How can a small helical protein grip a surface where aromatic rings lie among polar side chains and exposed backbone? The site on this DUF4087 domain-containing protein from Cyanophyceae is built from strands and loops, and a binder must cover its nonpolar patches while finding partners for the polar groups it takes away from water.

Target sequence: MKPFHFLLFPVPCSLSRSAIPTIISCFFTLNLPANALETRCGWLSNPTPANWFLKDTEGTWTLSVQGGYQASGMENIPDLDGPEYVKTNGNYGYTCACLDVNTESSQMRITSIQSVQPLSLSTCQEDPNLPAW

Starting minibinder, 71 residues: GGYSEPLRRRLLRIFRRLSDAELQAIAGALQEEVSRMSRNPDSDPRRQEMLIDVYFDVFGVLAEHRAARAA

In silico complex, binder last:
Amino acid sequence: MKPFHFLLFPVPCSLSRSAIPTIISCFFTLNLPANALETRCGWLSNPTPANWFLKDTEGTWTLSVQGGYQASGMENIPDLDGPEYVKTNGNYGYTCACLDVNTESSQMRITSIQSVQPLSLSTCQEDPNLPAW
Amino acid sequence: GGYSEPLRRRLLRIFRRLSDAELQAIAGALQEEVSRMSRNPDSDPRRQEMLIDVYFDVFGVLAEHRAARAA
């Protein structure tokens, strides 16, 4: 059994007087919540196969790079093929969107994608804090 | 970011004079370097961001060239 560094914190530990509940309660208290889900809005860009980025007010976040990094939840990005999608390379291009994500900000990476809300292009075009595209 | 507007304007002027083949070669080199950096947890995120933004601009110029041919 590992030392009890973080095991005395929650009320459920009083319920763990048997060996089995003690282990479950300790495991539960050691499972600190992941980083809070963030909503980030800006230019969602897919310029070429397997390359996905989000340009928001803080900079350029990486969702995926061909042959390299890939966030979890890429399947949550909907088909981007309506009139608010700007094609720059065949079917590849960009749109304005808000994403619900987890991040690793020291490397400017999106670590998980929970949802994507496409927005009108004017939403991003009229935001003075976003780069022009 | 590390990709200042004056630098971007200078690079765009250069890119617009290049052929599609030359632009695609630059894009390939940028893709290889960004891919390598994305696998390295110690890579410099400012340099990575700048290279990604240059990559966007290369494809932006390729799109301008296609639009000009279609007009």

Every structure here is a computed model, and every binding outcome is a prediction rather than a measurement.

At the start, the binder's second helix lies along the target loop from Val65 to Tyr69. Its third helix crosses the target's Thr60, Phe53 and Pro47 and reaches Thr88. Each mutant is made from the working design, the best binder so far, and compared with it.

What happens when the binder takes P41S, E49D and I52L together? Predicted affinity is much lower. In the starting binder, Glu49 rests against the target's Gly59 and Thr60 and hydrogen-bonds to the Thr60 backbone, Ile52 meets target Phe53 and Thr60, and Pro41, in a loop, only grazes target Gln107. The mutant cannot be placed reliably on the target. A shorter acid or a differently branched side chain may spoil the fit, but no single mutation can be blamed.

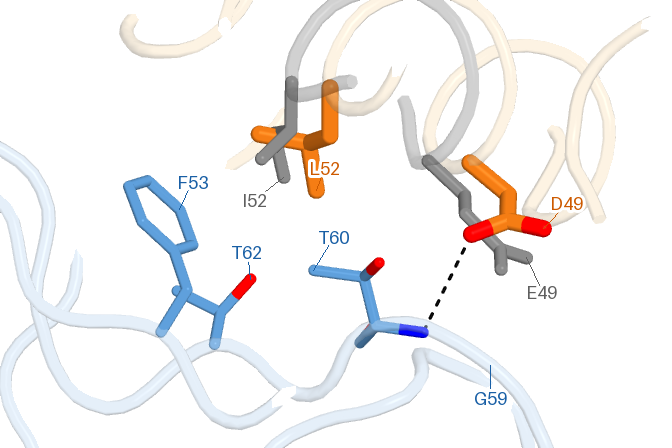
I52L and E49D, with old side chains in gray, new ones in orange and the target's Phe53, Gly59, Thr60 and Thr62 in blue. Throughout, dashed lines are the polar contacts of just the one model drawn; the text goes by what most predictions agree on, which may be fewer bonds.

How does the binder fare with M37H, D53S and F59V? Its predicted affinity is about the same, and the mutations are not kept. His37, like the methionine before it, only brushes target Arg109. Ser53 gives up the aspartate's salt bridge to target Lys55 and hydrogen bond to Thr60, while Val59 still reaches target Thr48 but no longer Asn89. New hydrogen bonds, from the binder's Asn40 backbone to target Arg109 and from its Glu49 to target Thr60, may offset the losses.

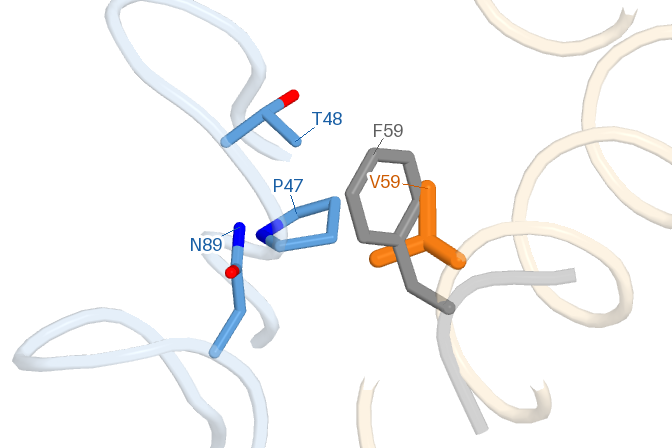
F59V beside the target's Pro47, Thr48 and Asn89.

What does D53T do alone? It is expected to hurt. Threonine at this third-helix position makes no lasting contact, so the links to target Lys55 and Thr60 disappear. That is a plausible cost, though serine lost the same links without a net penalty, which suggests that the accompanying residues matter too.

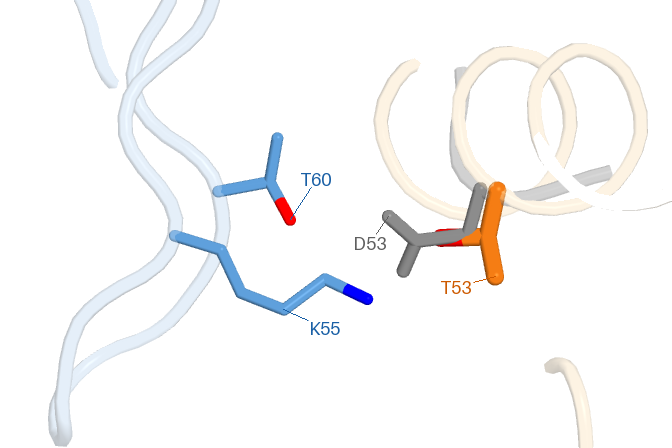
D53T with the target's Lys55 and Thr60.

What about G60R, farther along the third helix? Predicted affinity is much higher, and this mutant becomes the working design. Glycine had no steady contact, whereas Arg60 lies against the target's last residue, Trp133, and hydrogen-bonds to its backbone. The binder's Phe56 also gains contact with target Thr60. Arginine probably suits this spot because its long chain can lean on tryptophan while its tip donates hydrogen bonds.

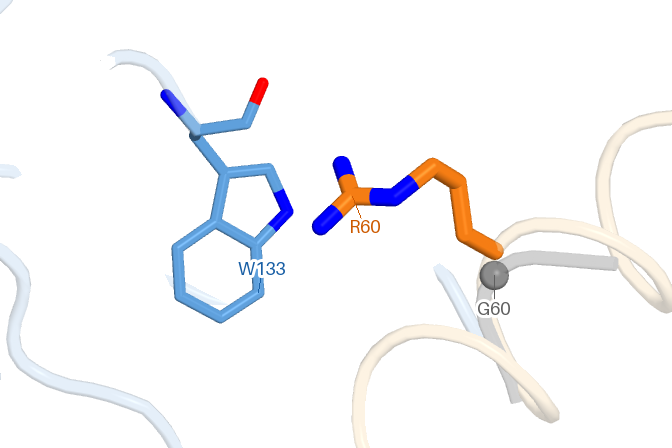
G60R next to the target's Trp133.

With Arg60 in place, what comes of Q31L, D53Q and F59Y? The combination is expected to hurt. Leu31, on the second helix, touches target Asn51 but cannot make glutamine's hydrogen bonds to that residue and the Gln66 backbone. Gln53 hydrogen-bonds to target Lys55 and Thr60 without forming a salt bridge, and Tyr59 covers target Thr48 and Asn89 as phenylalanine did. The polar interactions lost at binder positions 31 and 53 are the likelier causes.

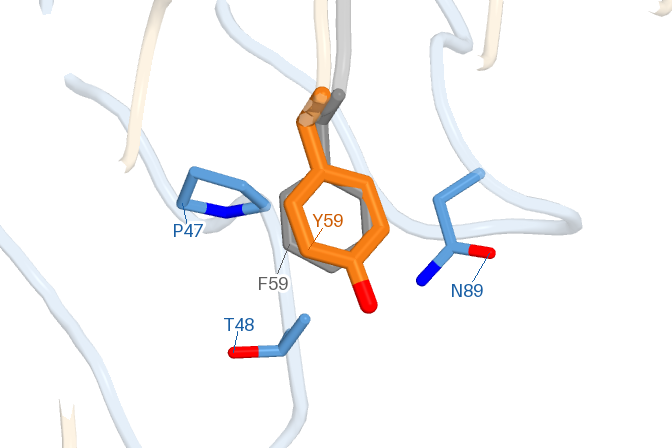
F59Y among the target's Pro47, Thr48 and Asn89.

And if F59Y comes with V34I and N40D instead? Predicted affinity is essentially unchanged, so the working design stands. Each new residue keeps its predecessor's partners: Ile34 sits on target Val65, Asp40 skims target Gln107 and Arg109, and Tyr59 meets target Thr48 and Asn89. A few contacts shift elsewhere, but as a group these similar side chains appear to be tolerated.

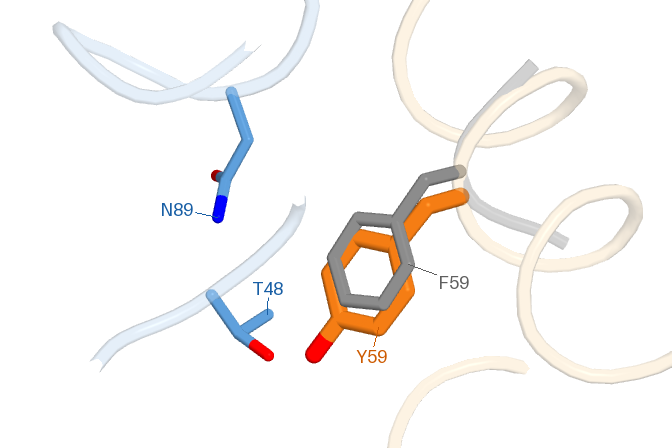
F59Y with the target's Thr48 and Asn89.

How do Q48L, E49R and D53E play out on the third helix? They are expected to hurt badly. Glu53 preserves the aspartate's interactions, but Leu48 loses a hydrogen bond to target Thr62, and Arg49 trades glutamate's close fit for glancing contact with target Thr60 and Met108. The binder's Arg60 also ends up near the like charge of target Lys55. Several of these changes could contribute.

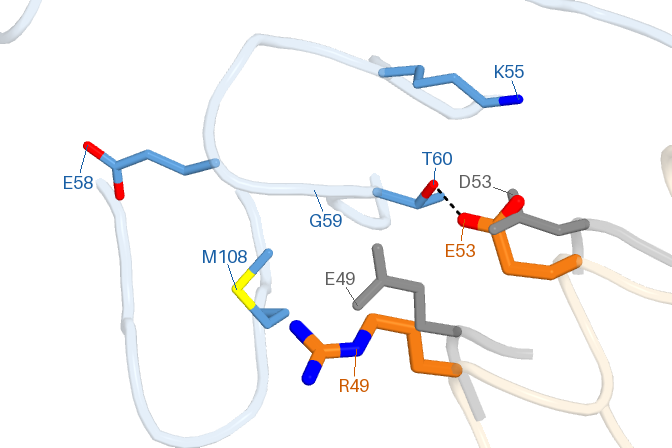
E49R and D53E near the target's Lys55, Glu58, Gly59, Thr60 and Met108.

What is the effect of E49R by itself? Predicted affinity is far lower, and the model finds no dependable binding arrangement. This mutation is therefore enough for a large loss. Glutamate fits against target Gly59 and Thr60 and can accept a hydrogen bond from the backbone there. Arginine, a longer side chain that donates hydrogen bonds, presumably cannot take over that role.

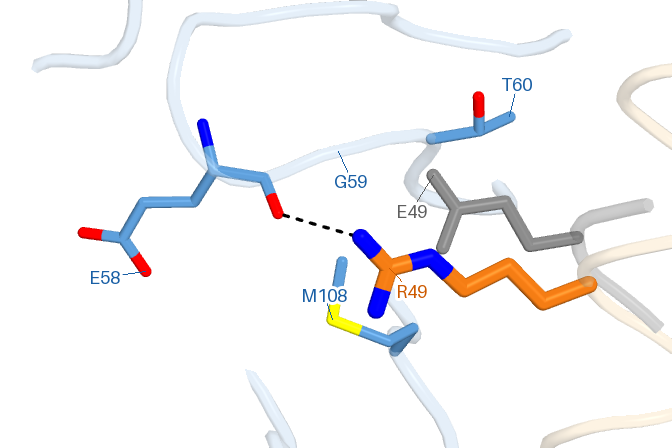
E49R beside the target's Glu58, Gly59, Thr60 and Met108.

What follows from E49V, Y55E and F56S? This mutant has much lower predicted affinity and no trustworthy position on the target. In the working design, Tyr55 covers target Pro47 and Thr48, while Phe56 nestles among target Ser45, Pro47, Phe53, Lys55, Thr60 and Trp133. Removing both rings probably strips away much nonpolar contact, but valine also cannot make the hydrogen bond of Glu49, so the costs cannot be separated.

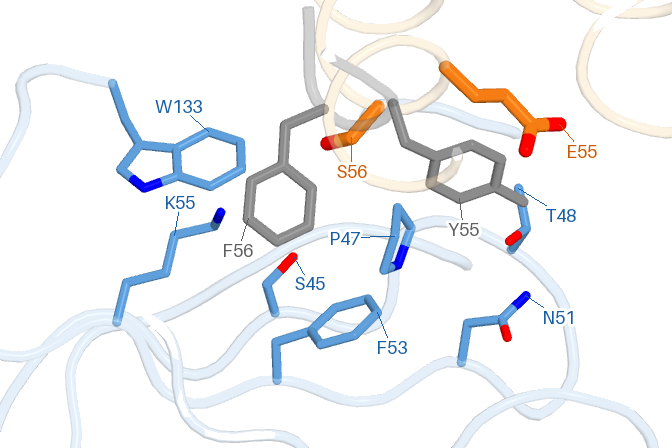
F56S and Y55E amid target residues including Pro47, Thr48, Phe53 and Trp133.

Does N40L, in the loop between the second and third helices, make a difference? Predicted affinity is lower. Asparagine hardly meets target Gln107 and Arg109, while Leu40 hydrogen-bonds through its backbone to Arg109. Elsewhere the binder gains hydrogen bonds, and its Phe56 loses touch with target Thr60. These contacts do not readily explain the decline.

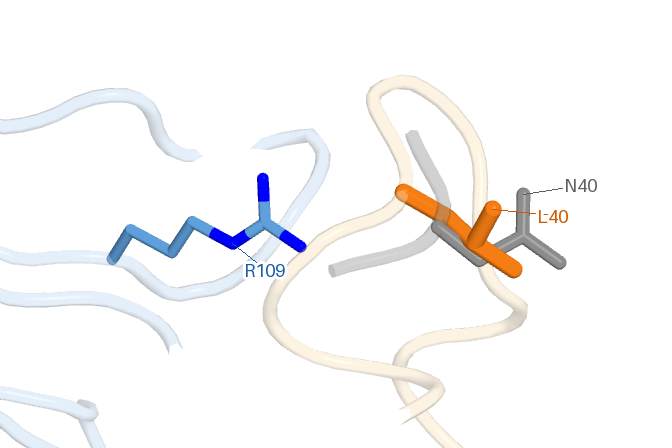
N40L alongside the target's Arg109.

Where do Q31F, V34I and I52V leave the binder? Its predicted affinity is much lower. Phe31 leans on target Gln66 without glutamine's hydrogen bonds, while Ile34 and Val52 keep the old partners. Along the second helix, Ser35, Ser38 and Arg39 lose contacts with target Gly67, Tyr69 and Gly68, respectively. Added bulk may be nudging this helix away from the loop.

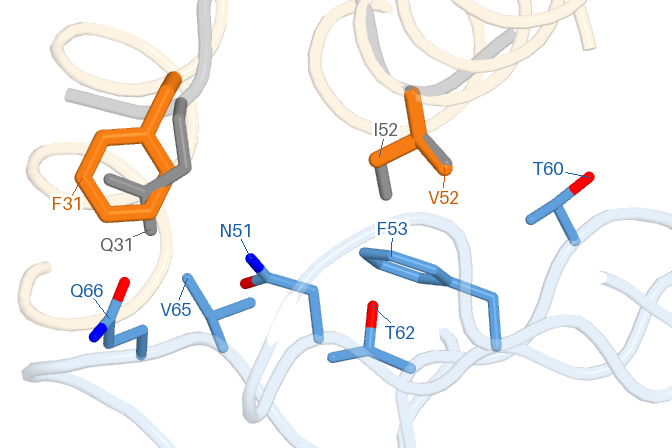
Q31F and I52V with target residues including Asn51, Phe53, Thr60 and Gln66.

What if Q31F is joined by E49R and I52T? The set is expected to hurt severely, and the modeled complex is too uncertain to show new contacts. E49R could account for this, given its effect alone. Losing the hydrogen bonds of binder Gln31, and putting a polar threonine where isoleucine met target Phe53, may add to the damage.

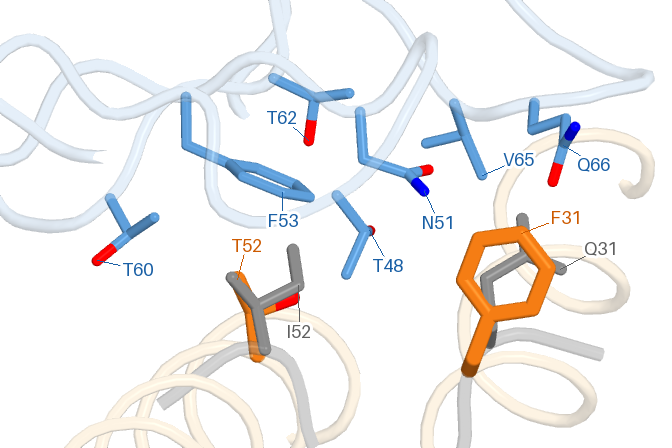
Q31F and I52T near target residues including Asn51, Phe53, Thr60 and Gln66.

How does Q31L perform on its own? Predicted affinity is lower. Leucine again rests on target Asn51 in place of hydrogen-bonding to it and to the Gln66 backbone. Extra contacts from the binder's Tyr55 and Phe59 do not rescue the mutant. It seems that leucine's packing is too little return for the bonds given up.

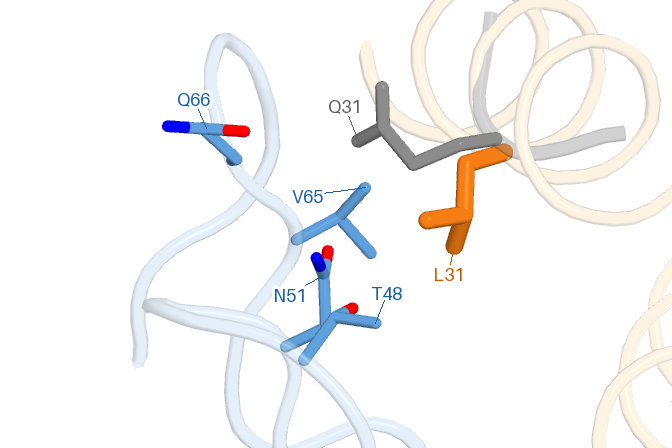
Q31L among the target's Thr48, Asn51, Val65 and Gln66.

What do Q31M, S35Y and F56M do together? They are expected to help, and all three join Arg60 in the working design. Met31 also forgoes glutamine's hydrogen bonds, but reaches target Phe53 as well as Asn51. Tyr35 replaces serine's bonds to the loop backbone with a ring laid over target Val65, Gly67 and Gly68, where the glycines leave room for a flat side chain. Met56 retains only target Trp133 from phenylalanine's broad set of partners.

Elsewhere, the binder's Val34 and Ser38 leave target Val65, and Arg8 on its first helix now hydrogen-bonds to the backbone of target Ala132 and Trp133, despite the nearby positive charge of Lys55. The gain may reflect this wider rearrangement, and no one mutation can take the credit.

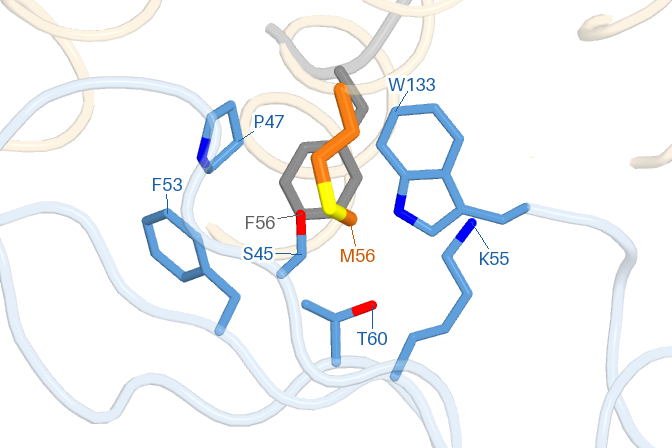
F56M with the target's Ser45, Pro47, Phe53, Lys55, Thr60 and Trp133.

What happens when M56F brings the ring back, along with S43A and D53Q? Predicted affinity is far lower. Phe56 recovers its broad contacts, but the binder's Arg8 loses its bonds to target Ala132 and Trp133. Gln53 only brushes target Lys55 and Thr60, where aspartate had a hydrogen bond to Thr60, and binder position 43 has no stable contact either way. The lost hydrogen bonds may outweigh the regained packing.

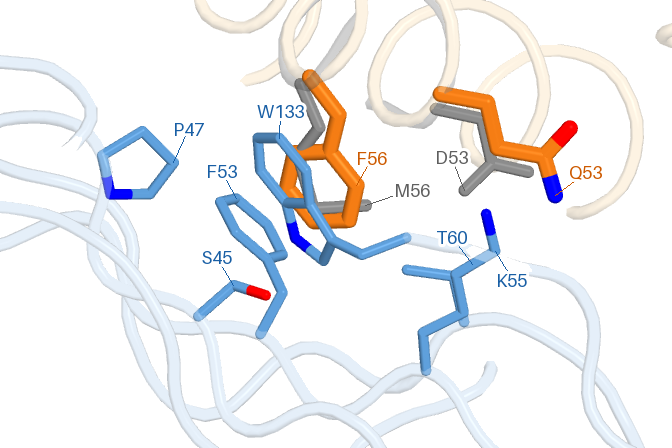
M56F and D53Q beside target residues including Phe53, Lys55, Thr60 and Trp133.

How much does E49Q matter? Predicted affinity holds about level, and the working design keeps glutamate. Gln49 retains the hydrogen bond to the target's Thr60 backbone and lies against Thr60 and Met108 instead of Gly59 and Thr60. This suggests that length and hydrogen bonding count for more here than negative charge.

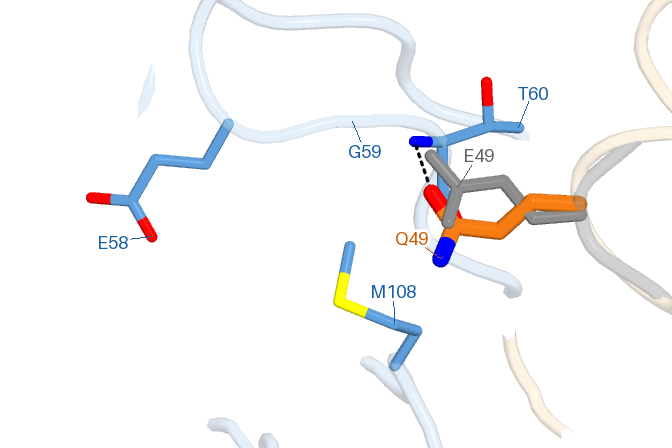
E49Q next to the target's Glu58, Gly59, Thr60 and Met108.

The best design overall carries Q31M, S35Y, F56M and G60R. Its predicted affinity is much higher than that of the starting binder, and its interface is modeled with confidence.

Final sequence: GGYSEPLRRRLLRIFRRLSDAELQAIAGALMEEVYRMSRNPDSDPRRQEMLIDVYMDVFRVLAEHRAARAA

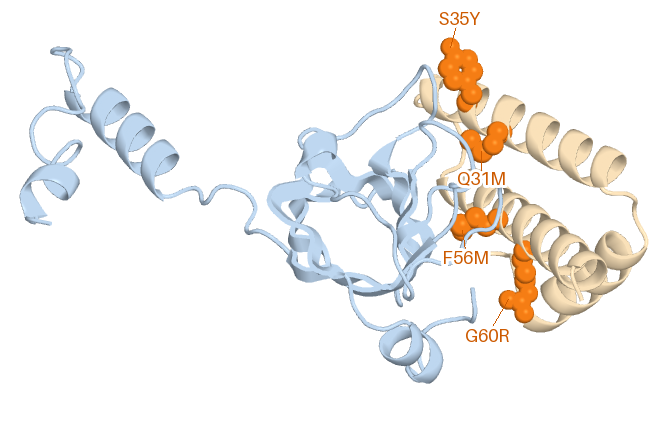
The whole final complex, with the target in pale blue, the binder in pale orange and side chains that differ from the start as orange spheres.

What, then, does this target want from a binder? The predictions most clearly favor arginine at binder position 60, engaging target Trp133, and glutamate or glutamine at position 49, bonding to the target's Thr60 backbone. They also favor Met31, Tyr35 and Met56 as a set, with the flexible methionines against target Phe53 and Trp133, the ring over the target's glycine pair, and binder Arg8 reaching the end of the target chain.

The rest of the favored interface lies mainly on the third helix. Nonpolar Ile52 meets target Phe53, Asp53 hydrogen-bonds to target Thr60, and the rings of Tyr55 and Phe59 cover target Pro47 and Thr48, though position 59 appears to allow some variety. The predictions argue against binder Arg49, Thr53, Leu31 and Leu40, each unfavorable alone. Less certainly, because they appear only in combinations, they also disfavor Phe31, replacements for Ile52, and polar glutamate and serine at positions 55 and 56.